The starting design was an 83-residue minibinder that laid two helices across the β-sheet of CyaY, an iron-sulfur cluster assembly protein from Alteromonadales. All structures and binding outcomes described here were computed, and none was tested by experiment.

Target sequence: MALDHSQYHQLADAVLDHITATIDDADLDLDYEQAGNVLELECADDSQIIINKQEAMNQIWVATKFGGFHFSYEEGEWKDDRSGVELYGFLAEAITKQGGEVIRF

Starting binder sequence: SSNLTPEGRRKFRREALDHVAEQVRLHRLIRKREADSEEMFREFIREFRAAVRDQLRFMARKYGGDAEDAERYFRLYERLTPQ

Computed backbone of the complex, before any changes:
């Protein structure tokens, strides 16, 4: 079932809020900056992970050192449209691979 | 065919320009990040450009406009994000 505009933003904003709240609660060498629909993570090695809302597709896109991933909301989870990988597990793994920090969302 | 009213055209323009500005900033951030290969970077940028175009078309349709209305803002984005 397709999300309407309001539903999409509620769900997508909850993801970005959860990510930043989790980072705020953790004592990690992992910083972030958010402006509008874009959340930029900066890892200890100065590498970046860029998370952005893509409203037209009802997706959240994540750009990592290892490629770009496109997450759609399916049955209570955000899953990449190619691999099916779940967003939070993927992001935690990407953060570890790039910056070495261990985090659980 | 475009059915933008004067009010719809003003609202679309504001949203489109804001979106272009955000996407230009995002493009700059993506260019700064490390990537394992130049091909992965170019593939992601190609997908990203397509998404910018689709979002502008989505915005135009919301206000009764058509693809040509969106195309002018996509061309602006392209000029601001040269290869």

On the binder's first helix, Glu22 hydrogen-bonded to target Asn37, Leu26 rested on target Val38 and Asn52, and Arg33 and Glu34 reached the target stretch from Ala63 to Lys65. On the second helix, Phe44, Glu47, Phe48 and Ala51 gathered around target Trp61. Binder Met40 met target Phe66 at one end of this helix, while binder Asp54, Gln55 and Phe58 lay against target Glu55 to Met57 at the other. Each candidate was compared with its parent, the best design up to that point.

## Candidate 1: Asp54

Changing binder Asp54 to Leu gave a candidate predicted to bind worse, and the parent was retained. The aspartate had lain against target Met57. Leucine might seem a natural partner for methionine, but this candidate could not be placed reliably on the target, so its contacts offered no explanation.

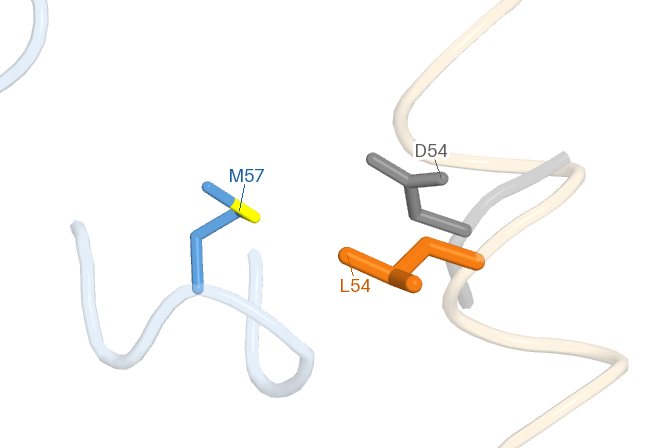
Binder Asp54 to Leu beside target Met57, with the old side chain in gray, the new one in orange and the target residue in blue. Here and below, any dashes link polar atoms that lie close in one sampled model; the text follows the consensus of the predictions, so the two can differ.

## Candidate 2: Ala51

With Ala51 changed to Gly, the binder was predicted to bind far more weakly. The alanine methyl group had touched target Trp61, and without it no dependable binding arrangement emerged. Glycine probably left a gap beside the indole ring and may also have loosened the second helix. Alanine stayed.

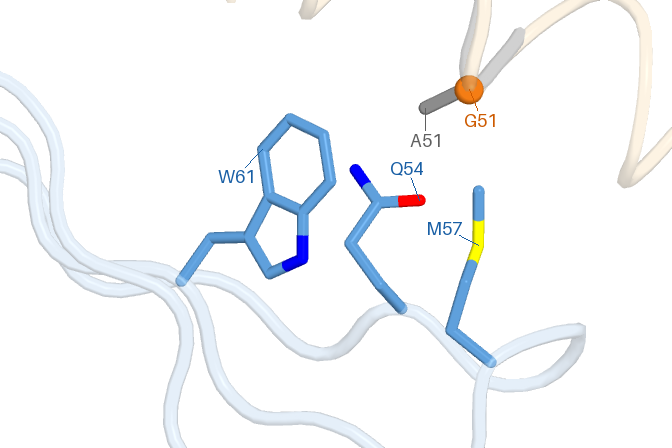
Ala51 to Gly, overlaid on the parent's pose, with target Gln54, Met57 and Trp61.

## Candidate 3: Glu43

The change of Glu43 to Leu, on the second helix, was predicted to make the design bind much worse and was dropped. The glutamate had only grazed target Arg82, and the leucine variant's position on CyaY was uncertain. Losing a negative charge near the arginine may have mattered, although so faint a contact hardly accounted for the size of the effect.

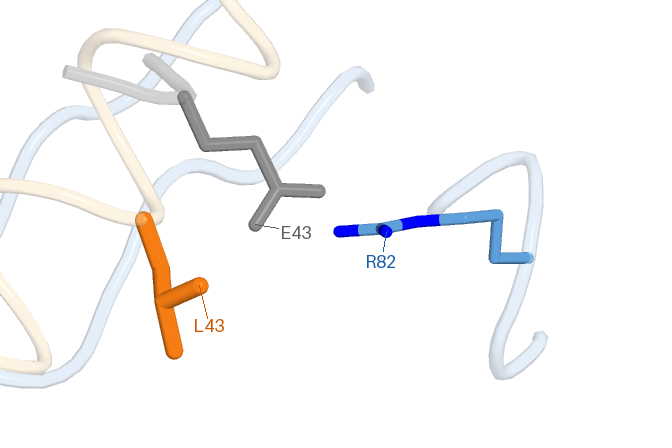
Glu43 to Leu near target Arg82.

## Candidate 4: Glu34

The candidate changing Glu34 to Phe was predicted to bind far more tightly and became the parent. At the end of the first helix, the glutamate had formed a salt bridge with target Lys65 but also sat near the like charge of target Asp45. Phenylalanine instead lay against target Ala63 and Gly67, small residues that leave room for a ring to approach the backbone.

Binder Arg33 gained a hydrogen bond to the backbone of target Gln48 and a contact with target Lys65. Meanwhile, the binder lost the backbone hydrogen bond from Asp36 to target Lys65, the contact of Met40 with target Phe66, and the salt bridge from Glu47 to target Arg82. New packing and relief from repulsion apparently outweighed these losses.

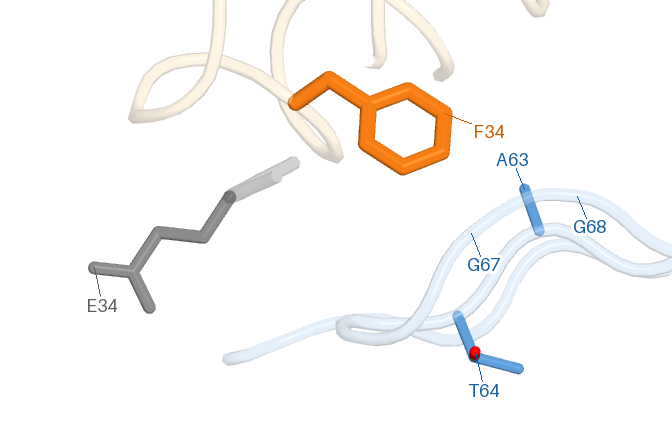
Glu34 to Phe, with the old binder overlaid on the new pose, beside target Ala63, Thr64, Gly67 and Gly68.

## Candidate 5: Glu22

After the change of Glu22 to Asn, the design was predicted to bind more weakly, so glutamate remained. From the first helix, it had hydrogen-bonded to the backbone and side chain of target Asn37 and packed against that residue and target Val38. Asparagine made no lasting contact, probably because it was too short. Binder Leu29 also parted from target Ile50, and binder Phe58 from target Glu55.

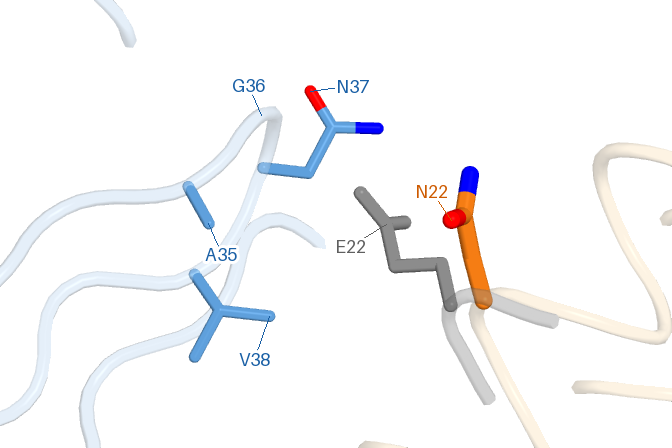
Glu22 to Asn beside target Ala35, Gly36, Asn37 and Val38.

## Candidate 6: Lys32

Changing Lys32 to Phe on the first helix produced a design predicted to bind far worse, which was set aside. The lysine had leaned on target Gln48, whereas the variant found no convincing fit. A rigid, nonpolar ring may have been a poor substitute for a flexible, charged chain beside this polar residue.

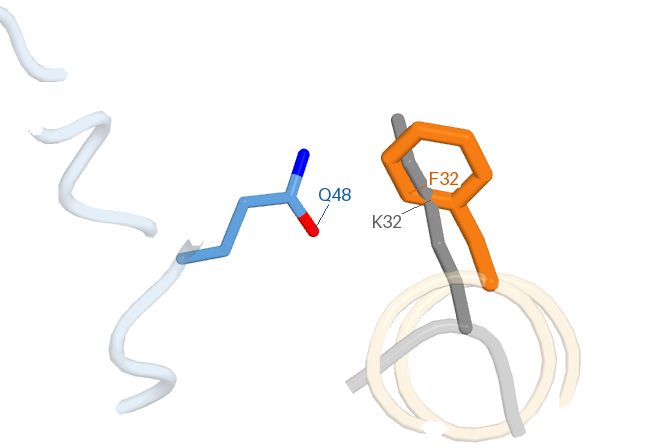
Lys32 to Phe next to target Gln48.

## Candidate 7: Asp54

Asp54 to Leu, now made in the parent carrying Phe34, gave a candidate predicted to bind much more tightly, and it was carried forward. Here the aspartate had only brushed target Ala56 and Met57. Leucine settled against Ala56, plausibly a better match for that nonpolar surface. Binder Met40 regained target Phe66, while binder Phe58 lost touch with target Glu55.

The same change had been unfavorable in the first candidate, and the two parents differed only at position 34. Its value therefore depended on a distant residue, perhaps because Phe34 altered how the helices were seated.

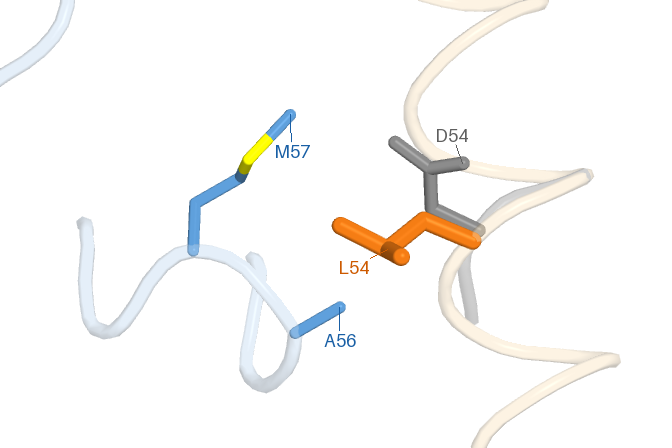
Asp54 to Leu with target Ala56 and Met57.

## Candidate 8: Phe48

With Phe48 changed to Leu, the binder was predicted to bind better, and this candidate became the parent. Both side chains reached target Trp61 from the second helix, so the differences in contacts lay elsewhere. Binder Gln23 gained a hydrogen bond to target Gln54, and binder Gln55 packed against target Glu55. At target Ile50, binder Ile30 came into contact as Arg33 withdrew. The smaller leucine may have let the helices settle more comfortably on the sheet.

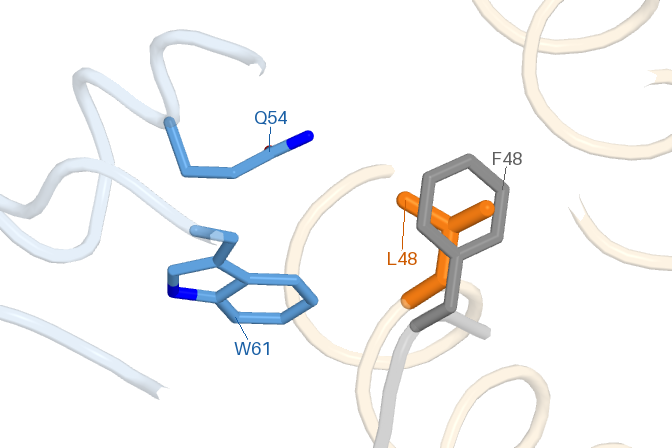
Phe48 to Leu beside target Gln54 and Trp61.

## Candidate 9: Glu47

The change of Glu47 to Leu left predicted binding about the same and was not adopted. Leucine preserved the second helix's packing on target Trp61 but gave up the hydrogen bond to target His70, and binder Gln55 no longer packed against target Glu55. The hydrogen bond seemed either dispensable or offset by a more nonpolar neighbor for the tryptophan.

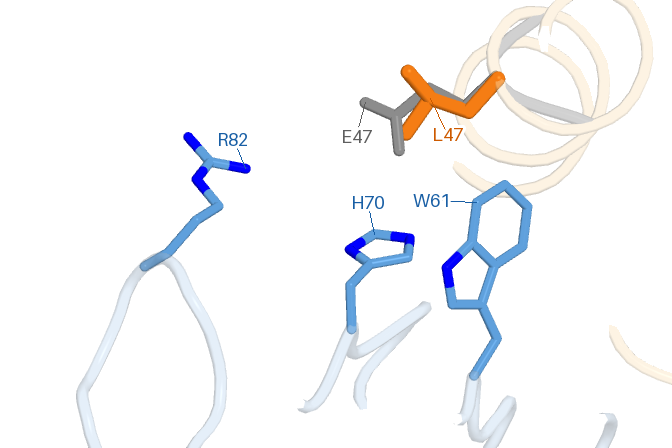
Glu47 to Leu among target Trp61, His70 and Arg82.

## Candidate 10: Phe58

A candidate changing Phe58 to Leu was predicted to bind about as well as the parent, which was retained. Far along the second helix, either side chain touched target Ala56, suggesting that this contact needed no aromatic ring. Binder Gln55 lost its hydrogen bond and packing with target Glu55 at no evident cost.

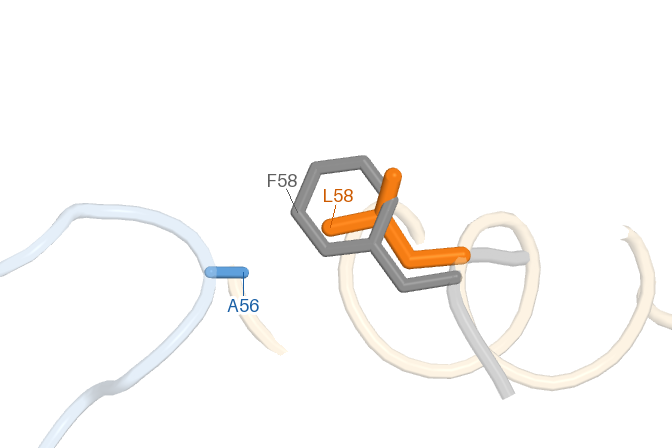
Phe58 to Leu next to target Ala56.

## Candidate 11: Leu26

When Leu26 was changed to Arg, the design was predicted to bind far more weakly. Leucine had extended from the first helix onto target Val38 and Asn52, and the arginine variant yielded no trustworthy model of the complex. A long, charged side chain was probably hard to accommodate against this part of the sheet. Leucine was kept.

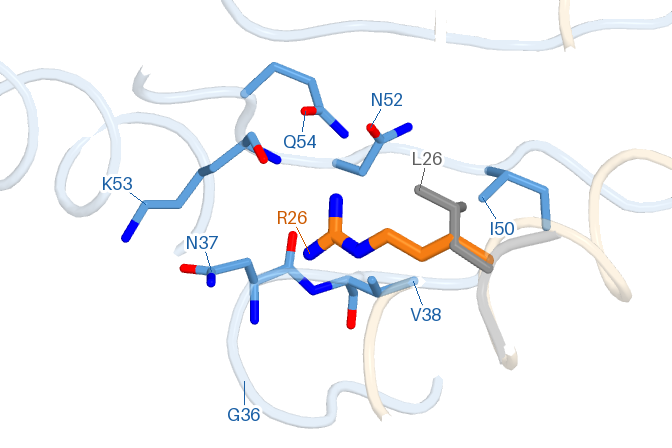
Leu26 to Arg, overlaid on the parent's pose, with target residues including Val38, Ile50 and Asn52.

## Candidate 12: Phe58

Changing Phe58 to Trp made no appreciable difference to predicted binding, and the parent stood. The larger ring touched target His5 in place of target Ala56. This position appeared to have room for extra bulk but drew no net benefit from it.

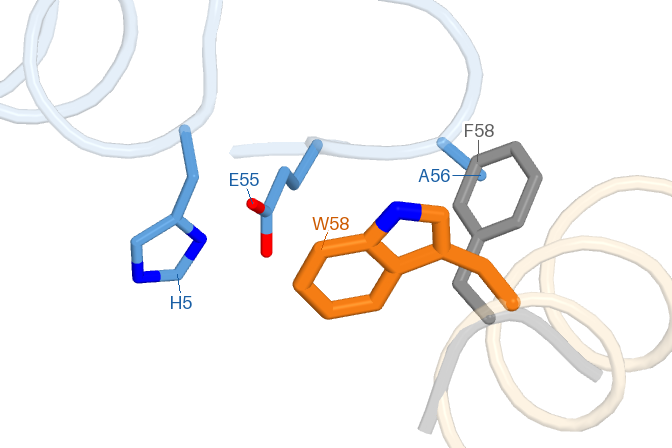
Phe58 to Trp with target His5, Glu55 and Ala56.

## Candidate 13: Phe34

The design with Phe34 changed to Asn was predicted to bind much worse and was discarded. Asparagine kept no persistent contact where the ring had covered target Ala63 and Gly67. Binder Leu29 and Ile30 also left target Ile50, and binder Arg33 left target Lys65. Because asparagine, like phenylalanine, lacked the original negative charge, the result suggested that the ring's packing mattered beyond any relief from repulsion.

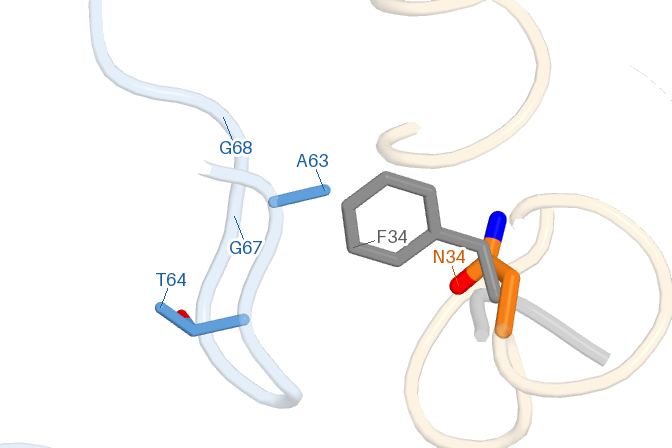
Phe34 to Asn beside target Ala63, Thr64, Gly67 and Gly68.

## Candidate 14: Met40

Met40 to Ser, near the start of the second helix, gave a binder predicted to bind far more weakly, so methionine stayed. It had lain across target Phe66 and Gly67, a loop surface that the short, polar serine apparently could not cover.

Binder Arg25 gained a salt bridge with target Glu40, and binder Phe34 met target Thr64. Binder Arg33 shifted its packing from target Ala63 and Thr64 to target Gln48, which binder Lys32 released. These rearrangements did not make up the loss.

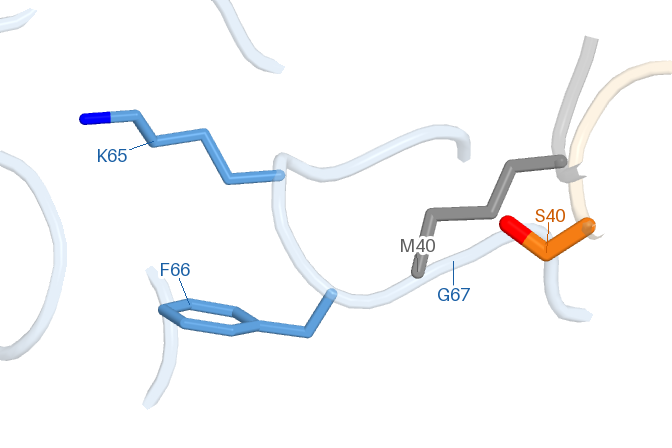
Met40 to Ser by target Lys65, Phe66 and Gly67.

## Candidate 15: Phe58

With Phe58 changed to Gln, the candidate was predicted to bind about as tightly as the parent and did not replace it. Glutamine still rested on target Ala56, although binder Gln55 lost its hydrogen bond to target Glu55. Even a polar side chain seemed adequate at this edge of the interface.

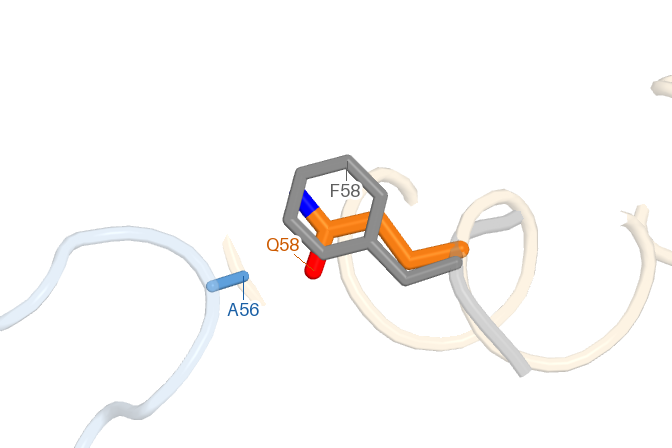
Phe58 to Gln next to target Ala56.

## Candidate 16: Glu22

The candidate changing Glu22 to His was predicted to bind worse and was not kept. Histidine only skimmed target Asn37, without glutamate's hydrogen bonds or its contact with target Val38. New packing between binder Arg33 and target Gln48 did not compensate. As with asparagine, polarity alone seemed insufficient without glutamate's reach and hydrogen-bond geometry.

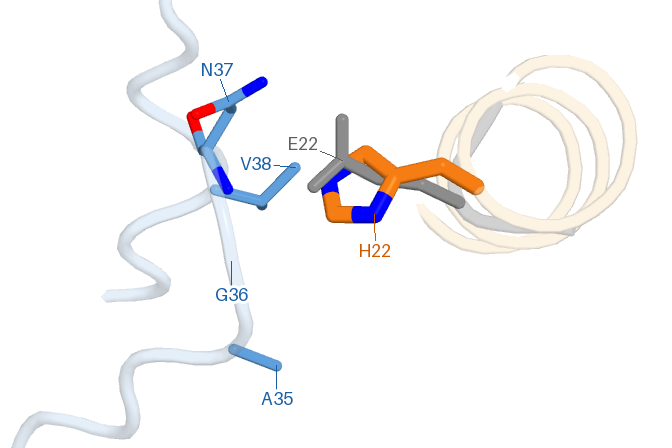
Glu22 to His beside target Ala35, Gly36, Asn37 and Val38.

## Candidate 17: Gly8

Changing Gly8 to Asn left predicted binding essentially unchanged, and glycine remained. Neither residue made sustained contact with CyaY from this site early in the first helix, which probably explained the indifference.

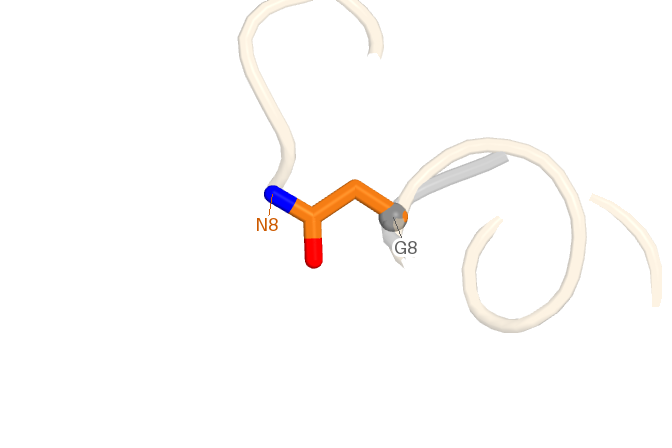
Gly8 to Asn, with no target residue near enough to be shown.

## The resulting design and the target's preferences

The best design was candidate 8, which combined Glu34 to Phe, Asp54 to Leu and Phe48 to Leu. It was predicted to bind far more tightly than the starting design, and its interface was modelled with confidence.

Final binder sequence: SSNLTPEGRRKFRREALDHVAEQVRLHRLIRKRFADSEEMFREFIRELRAAVRLQLRFMARKYGGDAEDAERYFRLYERLTPQ

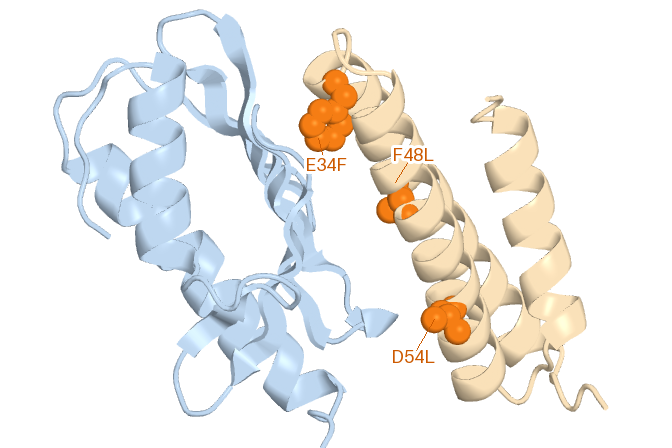
The whole final complex, with CyaY in pale blue, the binder in pale orange and the side chains that differ from the start as orange spheres.

On the binder's first helix, the predictions favored glutamate at 22 to hydrogen-bond with target Asn37, leucine at 26 against target Val38 and Asn52, lysine at 32 beside target Gln48, and an aromatic ring at 34 over target Ala63 and Gly67. On the second, they favored a long nonpolar side chain at 40 against target Phe66, glutamate at 43 near target Arg82, and Leu48 and Ala51 against target Trp61. Binder Phe44 also touched that tryptophan but was never varied. Leucine at 54 was favored only once Phe34 was present, while positions 8, 47 and 58 tolerated the replacements tried.

The predictions argued against asparagine or histidine at 22, a bulky charge at 26, short polar side chains at 34 or 40, glycine at 51, and the nonpolar replacements tried at 32 and 43. Overall, they favored well-fitted nonpolar packing on the CyaY sheet and its adjoining loop, with polar partners preserved around it.